# Editing a minibinder against pyridoxamine 5'-phosphate oxidase

The target was a bacterial pyridoxamine 5'-phosphate oxidase.

Target sequence: MLLKDYFEQMNGTGVLATADANGIVNSAIYAKPHVTENGQLVFLMRERTSYSNIRNNPAASFMFIESGAGYKGLRLRLQKVGEEVNEQLLAEMTRSWISRDEDVALGPKHLVVFAVEQARNLVGDGEPGLTWNPE

Starting binder: NSNLSPEEKRELQKEALAIAKELFKQGKGKEAVALAEDIARFVVEHLPEGAFIAQDLDDVLTFLAELKANGLTVNEKVVAALKKEYFDMVDD

Backbone model:
């Protein structure tokens, strides 16, 4: 199963972990990322602690906990590779129910791009049967 | 309902939202709005119990916005309460 298809099909809670240059960690709830055709993840990030952290430390971890019974999901080790300027993608990733005034009040938005370095099951030592690179 | 588990409350919300969407498809806009507003109140009321996740709030807010986009009047106090809870949960 492609990681892109997994996120399109699965509902759950996403937690993005980041750290500053000194290793002080932050965890925050983020919506599911967009998966690019080359298997990278794009997160919509406002200028909060997580965004400040990845400006000086590209390491991140994304934990995705599937809704429903039990602890199913995945853990992704991530490395920031850059930011993208893409107004269409930015609009698509912005919640449709947010008004223009609300959006401005929440602050600037950034499309931050991460490479997936490793994928693990949420629980246990196994790897998910997921691919994130085109064949 | 205080007798339902968090999981049962989440399933009830999903079923009710599907019904509201079906009412809207059938042209029963006032009934769809009334049910969607009741769902929003239910979600806000039971958040402290851990019954709902951010995706659940997003689903209800998305449908309320769709109803408004189709010219239906929605109680803005209800919408604002649900939005506030979403913004408190999520950094995006």
């Amino acid at each position: 199963m492609l990681l892109k298809d997994y996120f399109e099909q699965m509902n759950g809670t996403g937690v993005l972990a980041t750290a500053d240059a000194n290793g002080i960690v932050n965890s925050a709830i983020y919506a599911k990322p967009h998966v690019t055709e080359n298997g990278q993840l794009v997160f919509l990030m406002r200028e909060r602690t997580s965004y400040s952290n990845i400006r000086n430390n590209p390491a991140a971890s994304f934990m995705f906990i599937e809704s429903g019974a039990g602890y199913k999901g995945l853990r992704l080790r991530l490395q920031k590779v850059g930011e993208e300027v893409n107004e269409q993608l930015l609009a698509e990733m912005t919640r449709s129910w947010i008004s223009r005034d609300e959006d401005v009040a929440l602050g600037p938005k950034h499309l931050v791009v991460f490479a997936v370095e490793q994928a693990r099951n949420l629980v246990g030592d196994g790897e998910p049967g997921l691919t994130w690179n085109p064949e | 309902n205080s007798n339902l588990s968090p999981e049962e409350k989440r399933e009830l919300q999903k079923e009710a939202l599907a019904i509201a969407k079906e009412l809207f498809k059938q042209g029963k806009g006032k009934e769809a709005v009334a049910l969607a507003e009741d769902i929003a109140r239910f979600v806000v009321e039971h958040l402290p119990e851990g019954a709902f996740i951010a995706q659940d709030l997003d689903d209800v807010l998305t449908f309320l916005a769709e109803l408004k986009a189709n010219g239906l009047t929605v109680n803005e106090k209800v919408v604002a309460a649900l939005k506030k809870e979403y913004f408190d949960m999520v950094d995006d």

All structures and changes in binding here came from a model's predictions, and none was measured.

1. The first mutant paired R10M with A16N, both in the binder's helix 1, and was predicted to be beneficial. R10 had only grazed the target's G68, and neither new residue made a steady contact, so the interface offered no explanation. This became the working design.

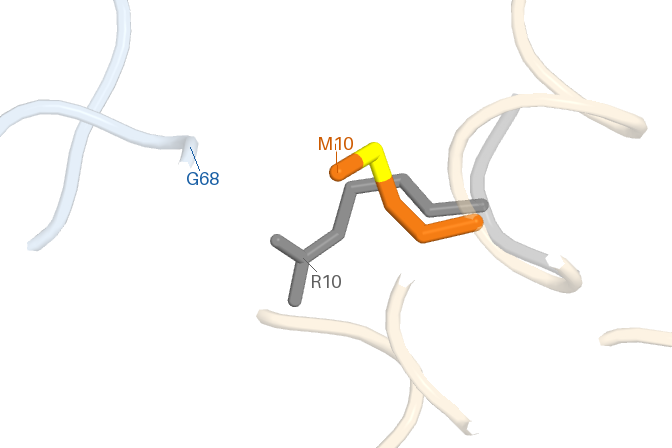
R10M near target G68, with the old side chain gray, the new one orange and target residues blue. Dashes in these pictures mark polar contacts in a single prediction; a bond that most other predictions lack is treated as absent in the text.

2. L61F in helix 3 and K83S in helix 4 were expected to reduce affinity greatly. F61 lay against the target's W97, as leucine had. S83 hydrogen-bonded to target E102, but lost lysine's salt bridge there, along with its packing and hydrogen bond to W97. Serine probably lacked the reach and charge for both jobs. The working design stayed.

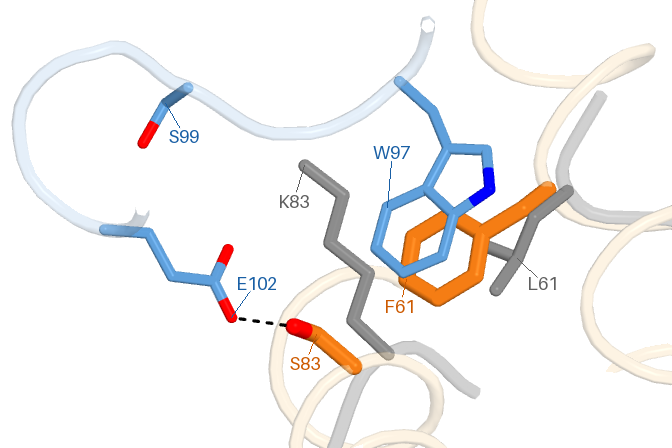
K83S and L61F with target W97, S99 and E102.

3. I53L, in a loop, together with K83L, was far inferior by the score and was dropped. I53 had rested on the target's G12, and K83 had linked W97 and E102. Leucine cannot form a salt bridge, but the model could not place this mutant reliably, so its contacts were unknown.

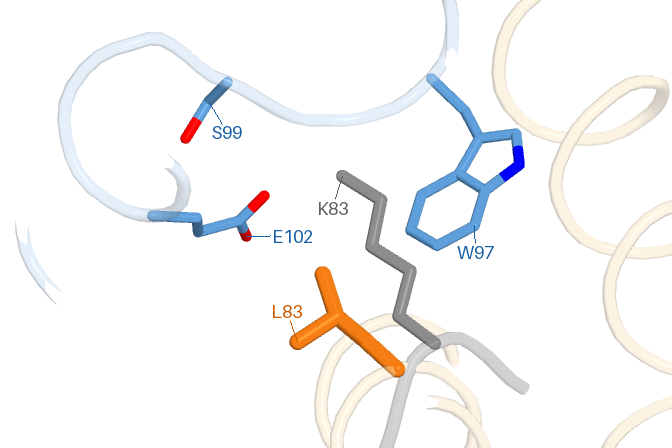
K83L with target W97, S99 and E102.

4. N1S, F87L and D92Q were together expected to help. Position 1 made no steady contact either way. In helix 4, L87 kept the target's W97 but gave up I98, E102 and L106. At the tail's tip, Q92 lost aspartate's hydrogen bonds to target A31 and R46, while the binder's V90 and D91 gained packing and a hydrogen bond, respectively, with target Y30. The tail may have settled better, though no single edit could be credited. All three entered the working design.

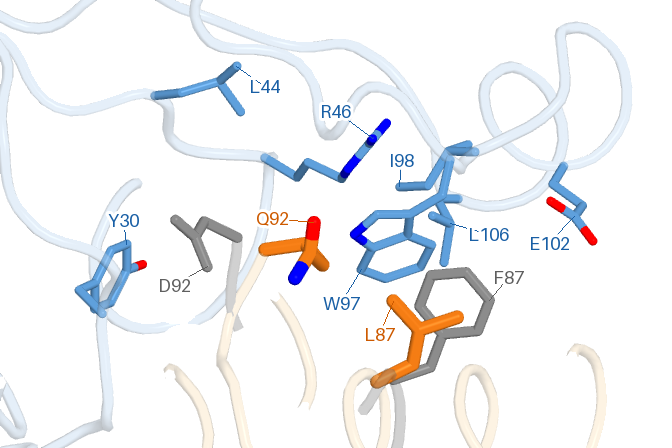
D92Q and F87L with target Y30, L44, R46, W97, I98, E102 and L106.

5. Combining L87M with V90A was predicted to be strongly deleterious. M87 reached the target's I98 and L106 as well as W97. However, V90 had packed against target I29 and Y30, whereas alanine only brushed I29, and the binder's D91 also lost Y30. Removing valine's branches may have loosened the tail. Neither edit was kept.

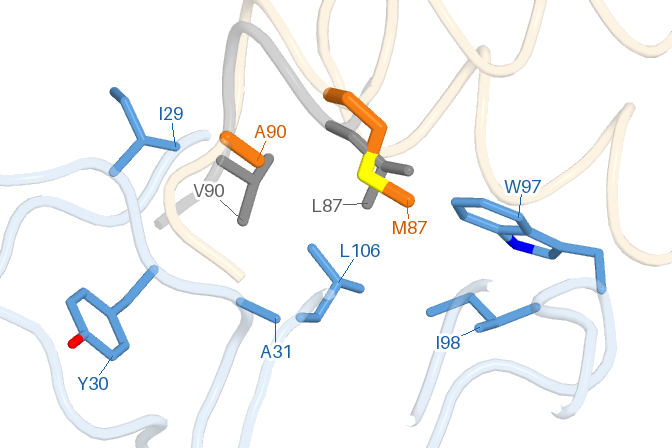
L87M and V90A with target I29, Y30, A31, W97, I98 and L106.

6. A54P, early in helix 3, and Q92N were expected to enhance affinity. Proline added light contact with the target's T13 and I29, at a point where helices often tolerate its ring. Where Q92 had only skimmed the target, N92 packed against Y30 and L44 and hydrogen-bonded to the backbone of A31 and L44. The shorter amide seemed to fit that backbone well, though proline may have contributed. This mutant became the working design.

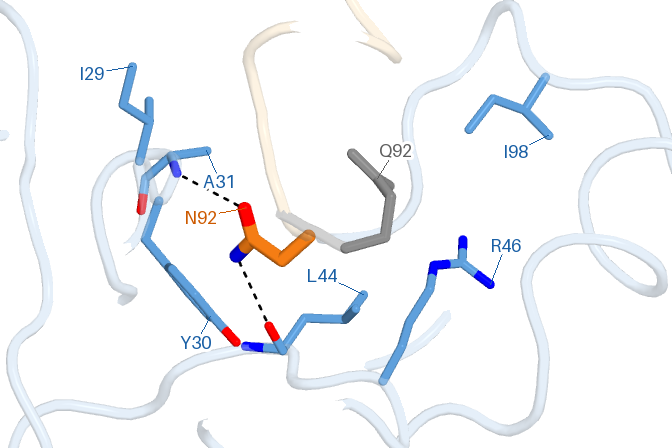
Q92N with target I29, Y30, A31, L44, R46 and I98.

7. T62L in helix 3, with V90Q, was expected to hurt considerably. L62 packed on the target's W97, which threonine had scarcely reached. Q90, though, kept only glancing contact with target I29 and Y30, and the binder's D91 lost its salt bridge to target R48. A flexible, polar side chain was probably a poor substitute for compact valine. The pair was discarded.

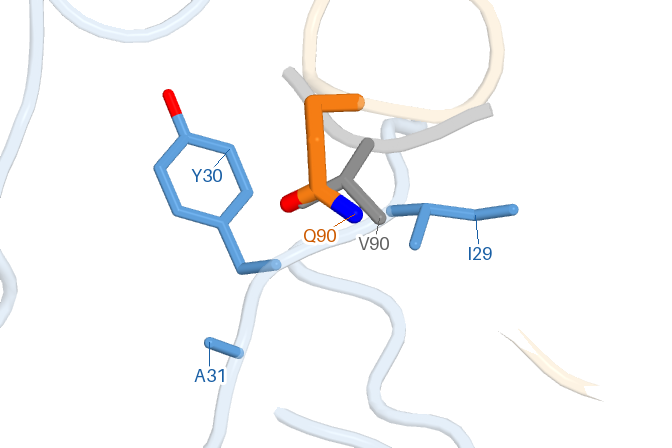
V90Q with target I29, Y30 and A31.

8. K14E, I53L and D58M made a mutant far inferior by the score. In helix 1, position 14 lost a faint contact with the target's N11. L53 left target G12, and the binder's Q55 lost its hydrogen bonds to N11 and G12. In helix 3, M58 touched target R95 but could replace neither aspartate's salt bridge to it nor the hydrogen bond to W97. Either region could have accounted for the decline, and the working design stood.

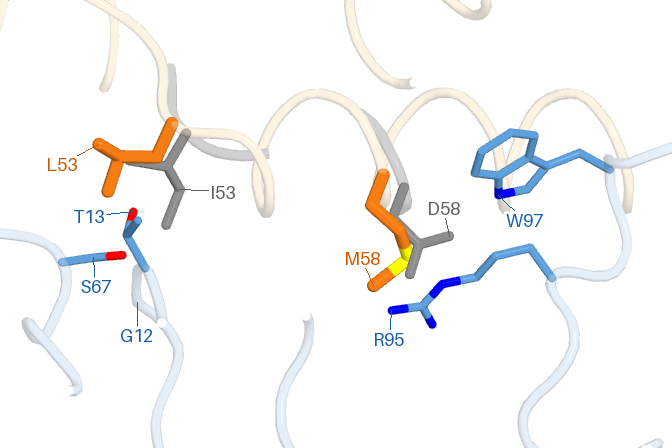
D58M and I53L with target G12, T13, S67, R95 and W97.

9. A large loss of affinity was predicted for L61D, A65E and N92E. Both new helix 3 residues still touched the target's W97, but carboxylates were likely poor partners for a ring previously met by nonpolar groups. E92 exchanged asparagine's contacts with target Y30, A31 and L44 for a main-chain hydrogen bond to R46. None was carried forward.

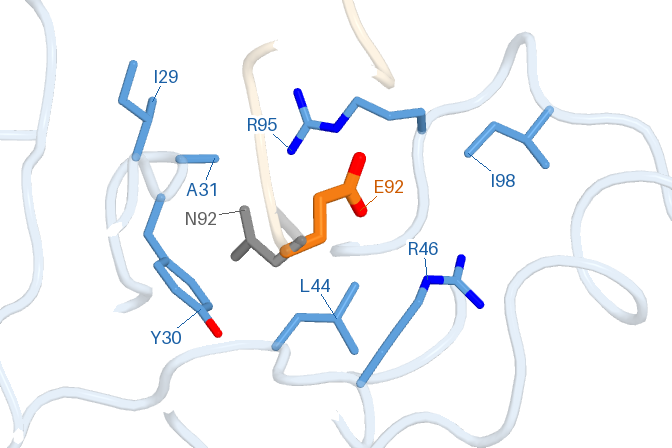
N92E with target I29, Y30, A31, L44, R46, R95 and I98.

10. Q55N in helix 3, with N92Q, was expected to reduce affinity. N55 preserved glutamine's contacts with the target's N11 and G12, whereas Q92 moved from target Y30, A31 and L44 to R46. That pointed to the tail as the likelier cause, without isolating it. The working design was unchanged.

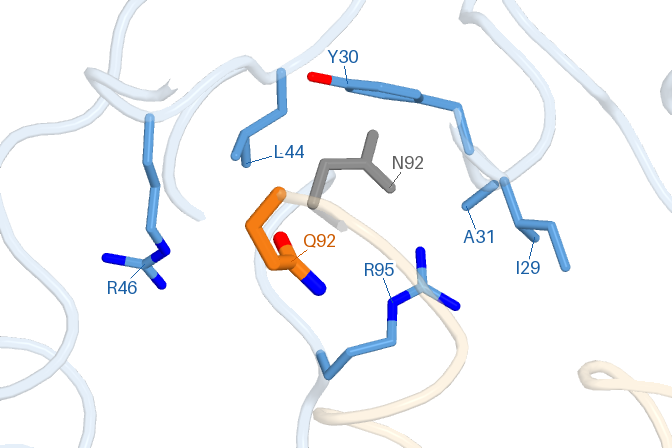
N92Q with target I29, Y30, A31, L44, R46 and R95.

11. L61P and A65P were predicted to be highly deleterious and were set aside. Both original residues had packed against the target's W97, and no dependable arrangement emerged for the mutant. Proline lacks the backbone NH needed within a helix, so two of them may have disrupted helix 3.

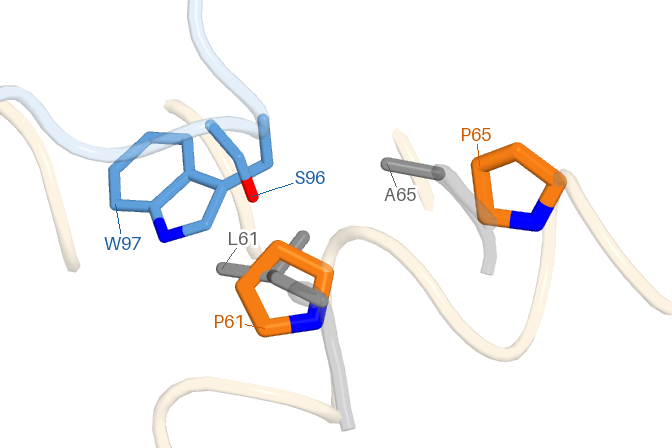
L61P and A65P with target S96 and W97.

12. The tail edits D91E and N92W were expected to hurt substantially. E91 kept most of aspartate's contacts and added a hydrogen bond to the target's S50, but lost the salt bridge to R48. W92 spread onto target R46, T94, R95 and I98, yet lost the hydrogen bond to L44. Broader contact apparently did not make up for specific polar pairings. The working design remained.

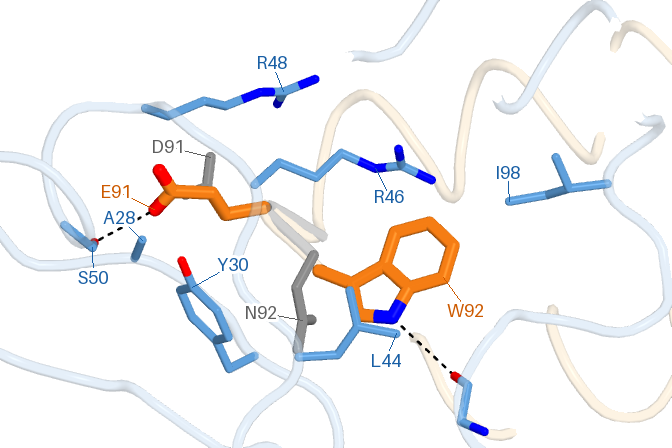
N92W and D91E with target A28, Y30, L44, R46, R48, S50, M93 and I98.

13. By the score, I53M with D58M was much inferior. M53 packed on the target's T13 instead of G12, and the binder's Q55 again lost its hydrogen bonds. M58 again lacked the salt bridge to target R95 and the hydrogen bond to W97. Methionine seemed unable to reproduce either original role, and both edits were dropped.

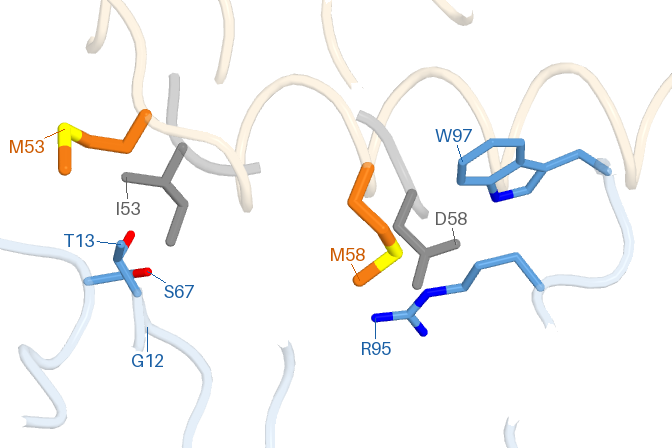
D58M and I53M with target G12, T13, S67, R95 and W97.

14. I53L and Q55L were expected to reduce affinity sharply. L53 drifted from the target's G12 to slight contact with T13 and S67. L55 still lay against target N11, but had no amide to hydrogen-bond with it or with G12. This patch probably needed both isoleucine's shape and a polar partner. The working design was retained.

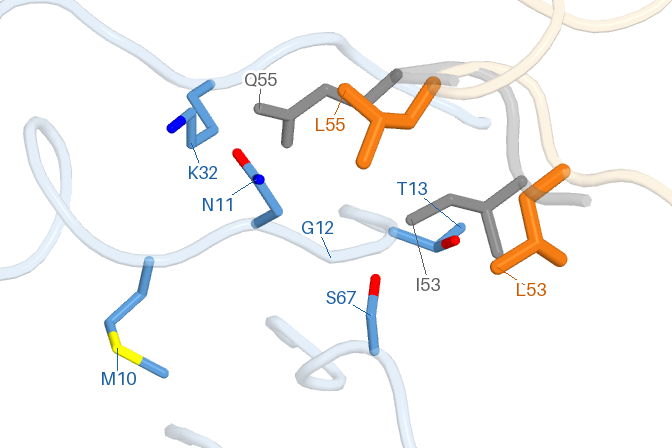
Q55L and I53L with target M10, N11, G12, T13, K32 and S67.

15. For N3S, V90A and N92Q, the prediction was strongly deleterious. Position 3 had no steady contact before or after. Q92 this time held the target's Y30 and L44 and hydrogen-bonded to A31, R46 and R95. But A90 kept only target I29, and the binder's D91 lost its hydrogen bond to Y30, as in mutant 5, again suggesting that valine supported the tail. These edits were not adopted.

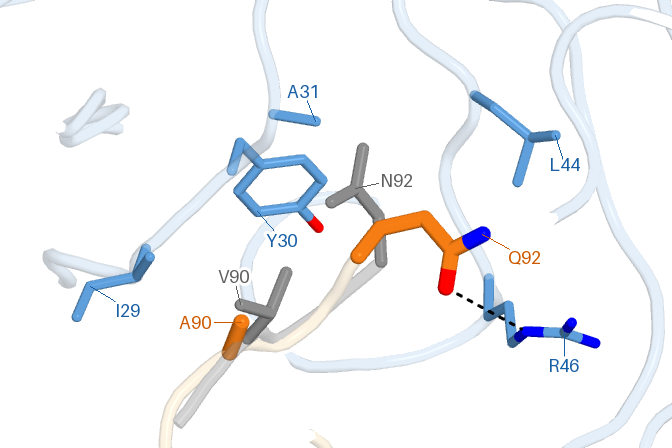
N92Q and V90A with target I29, Y30, A31, L44 and R46.

16. P54A, K83R and D91S were expected to hurt a great deal. A54 lost proline's light contacts. R83 preserved the salt bridge to the target's E102, but not the hydrogen bond to W97. S91 lost all of aspartate's steady contacts, with target A28, I29, Y30 and R48, which was plausibly the largest cost. The working design stayed as it was.

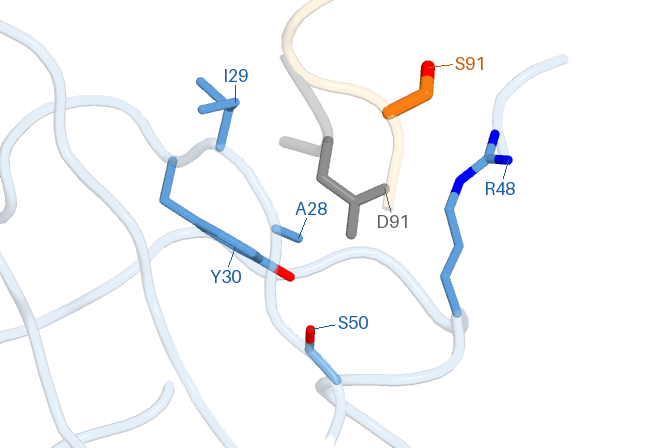
D91S with target A28, I29, Y30, R48 and S50.

The best design overall was mutant 6, carrying N1S, R10M, A16N, A54P, F87L and D92N. It was far superior to the start by the score, with a confidently modelled interface.

Final binder: SSNLSPEEKMELQKENLAIAKELFKQGKGKEAVALAEDIARFVVEHLPEGAFIPQDLDDVLTFLAELKANGLTVNEKVVAALKKEYLDMVDN

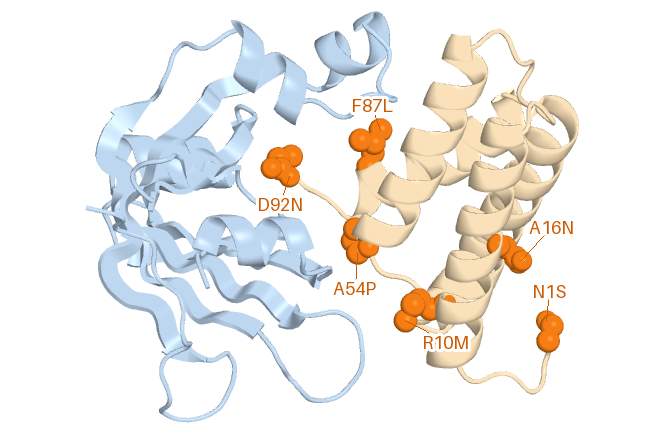
The final complex, with the target pale blue, the binder pale orange and side chains changed from the start as orange spheres.

Because edits always came in groups, the preferences at single positions remained inferences. Around the target's W97, the predictions favored nonpolar L61, A65 and L87 and aromatic Y86 on the binder, flanked by an acidic D58 for target R95 and a lysine at 83 for target E102 and the W97 backbone. At the target's N11 and G12, they favored the binder's branched I53 and an amide at 55, with proline accepted between them. In the binder's tail, they favored compact V90 against target I29 and Y30, D91 pairing with I29, Y30 and R48, and the short amide of N92 for the backbone of A31 and L44.

The predictions argued against acids or prolines at binder positions 61 and 65, replacing I53 or V90, giving up the salt bridges, and adding bulk at the tail's tip merely to touch more of the target.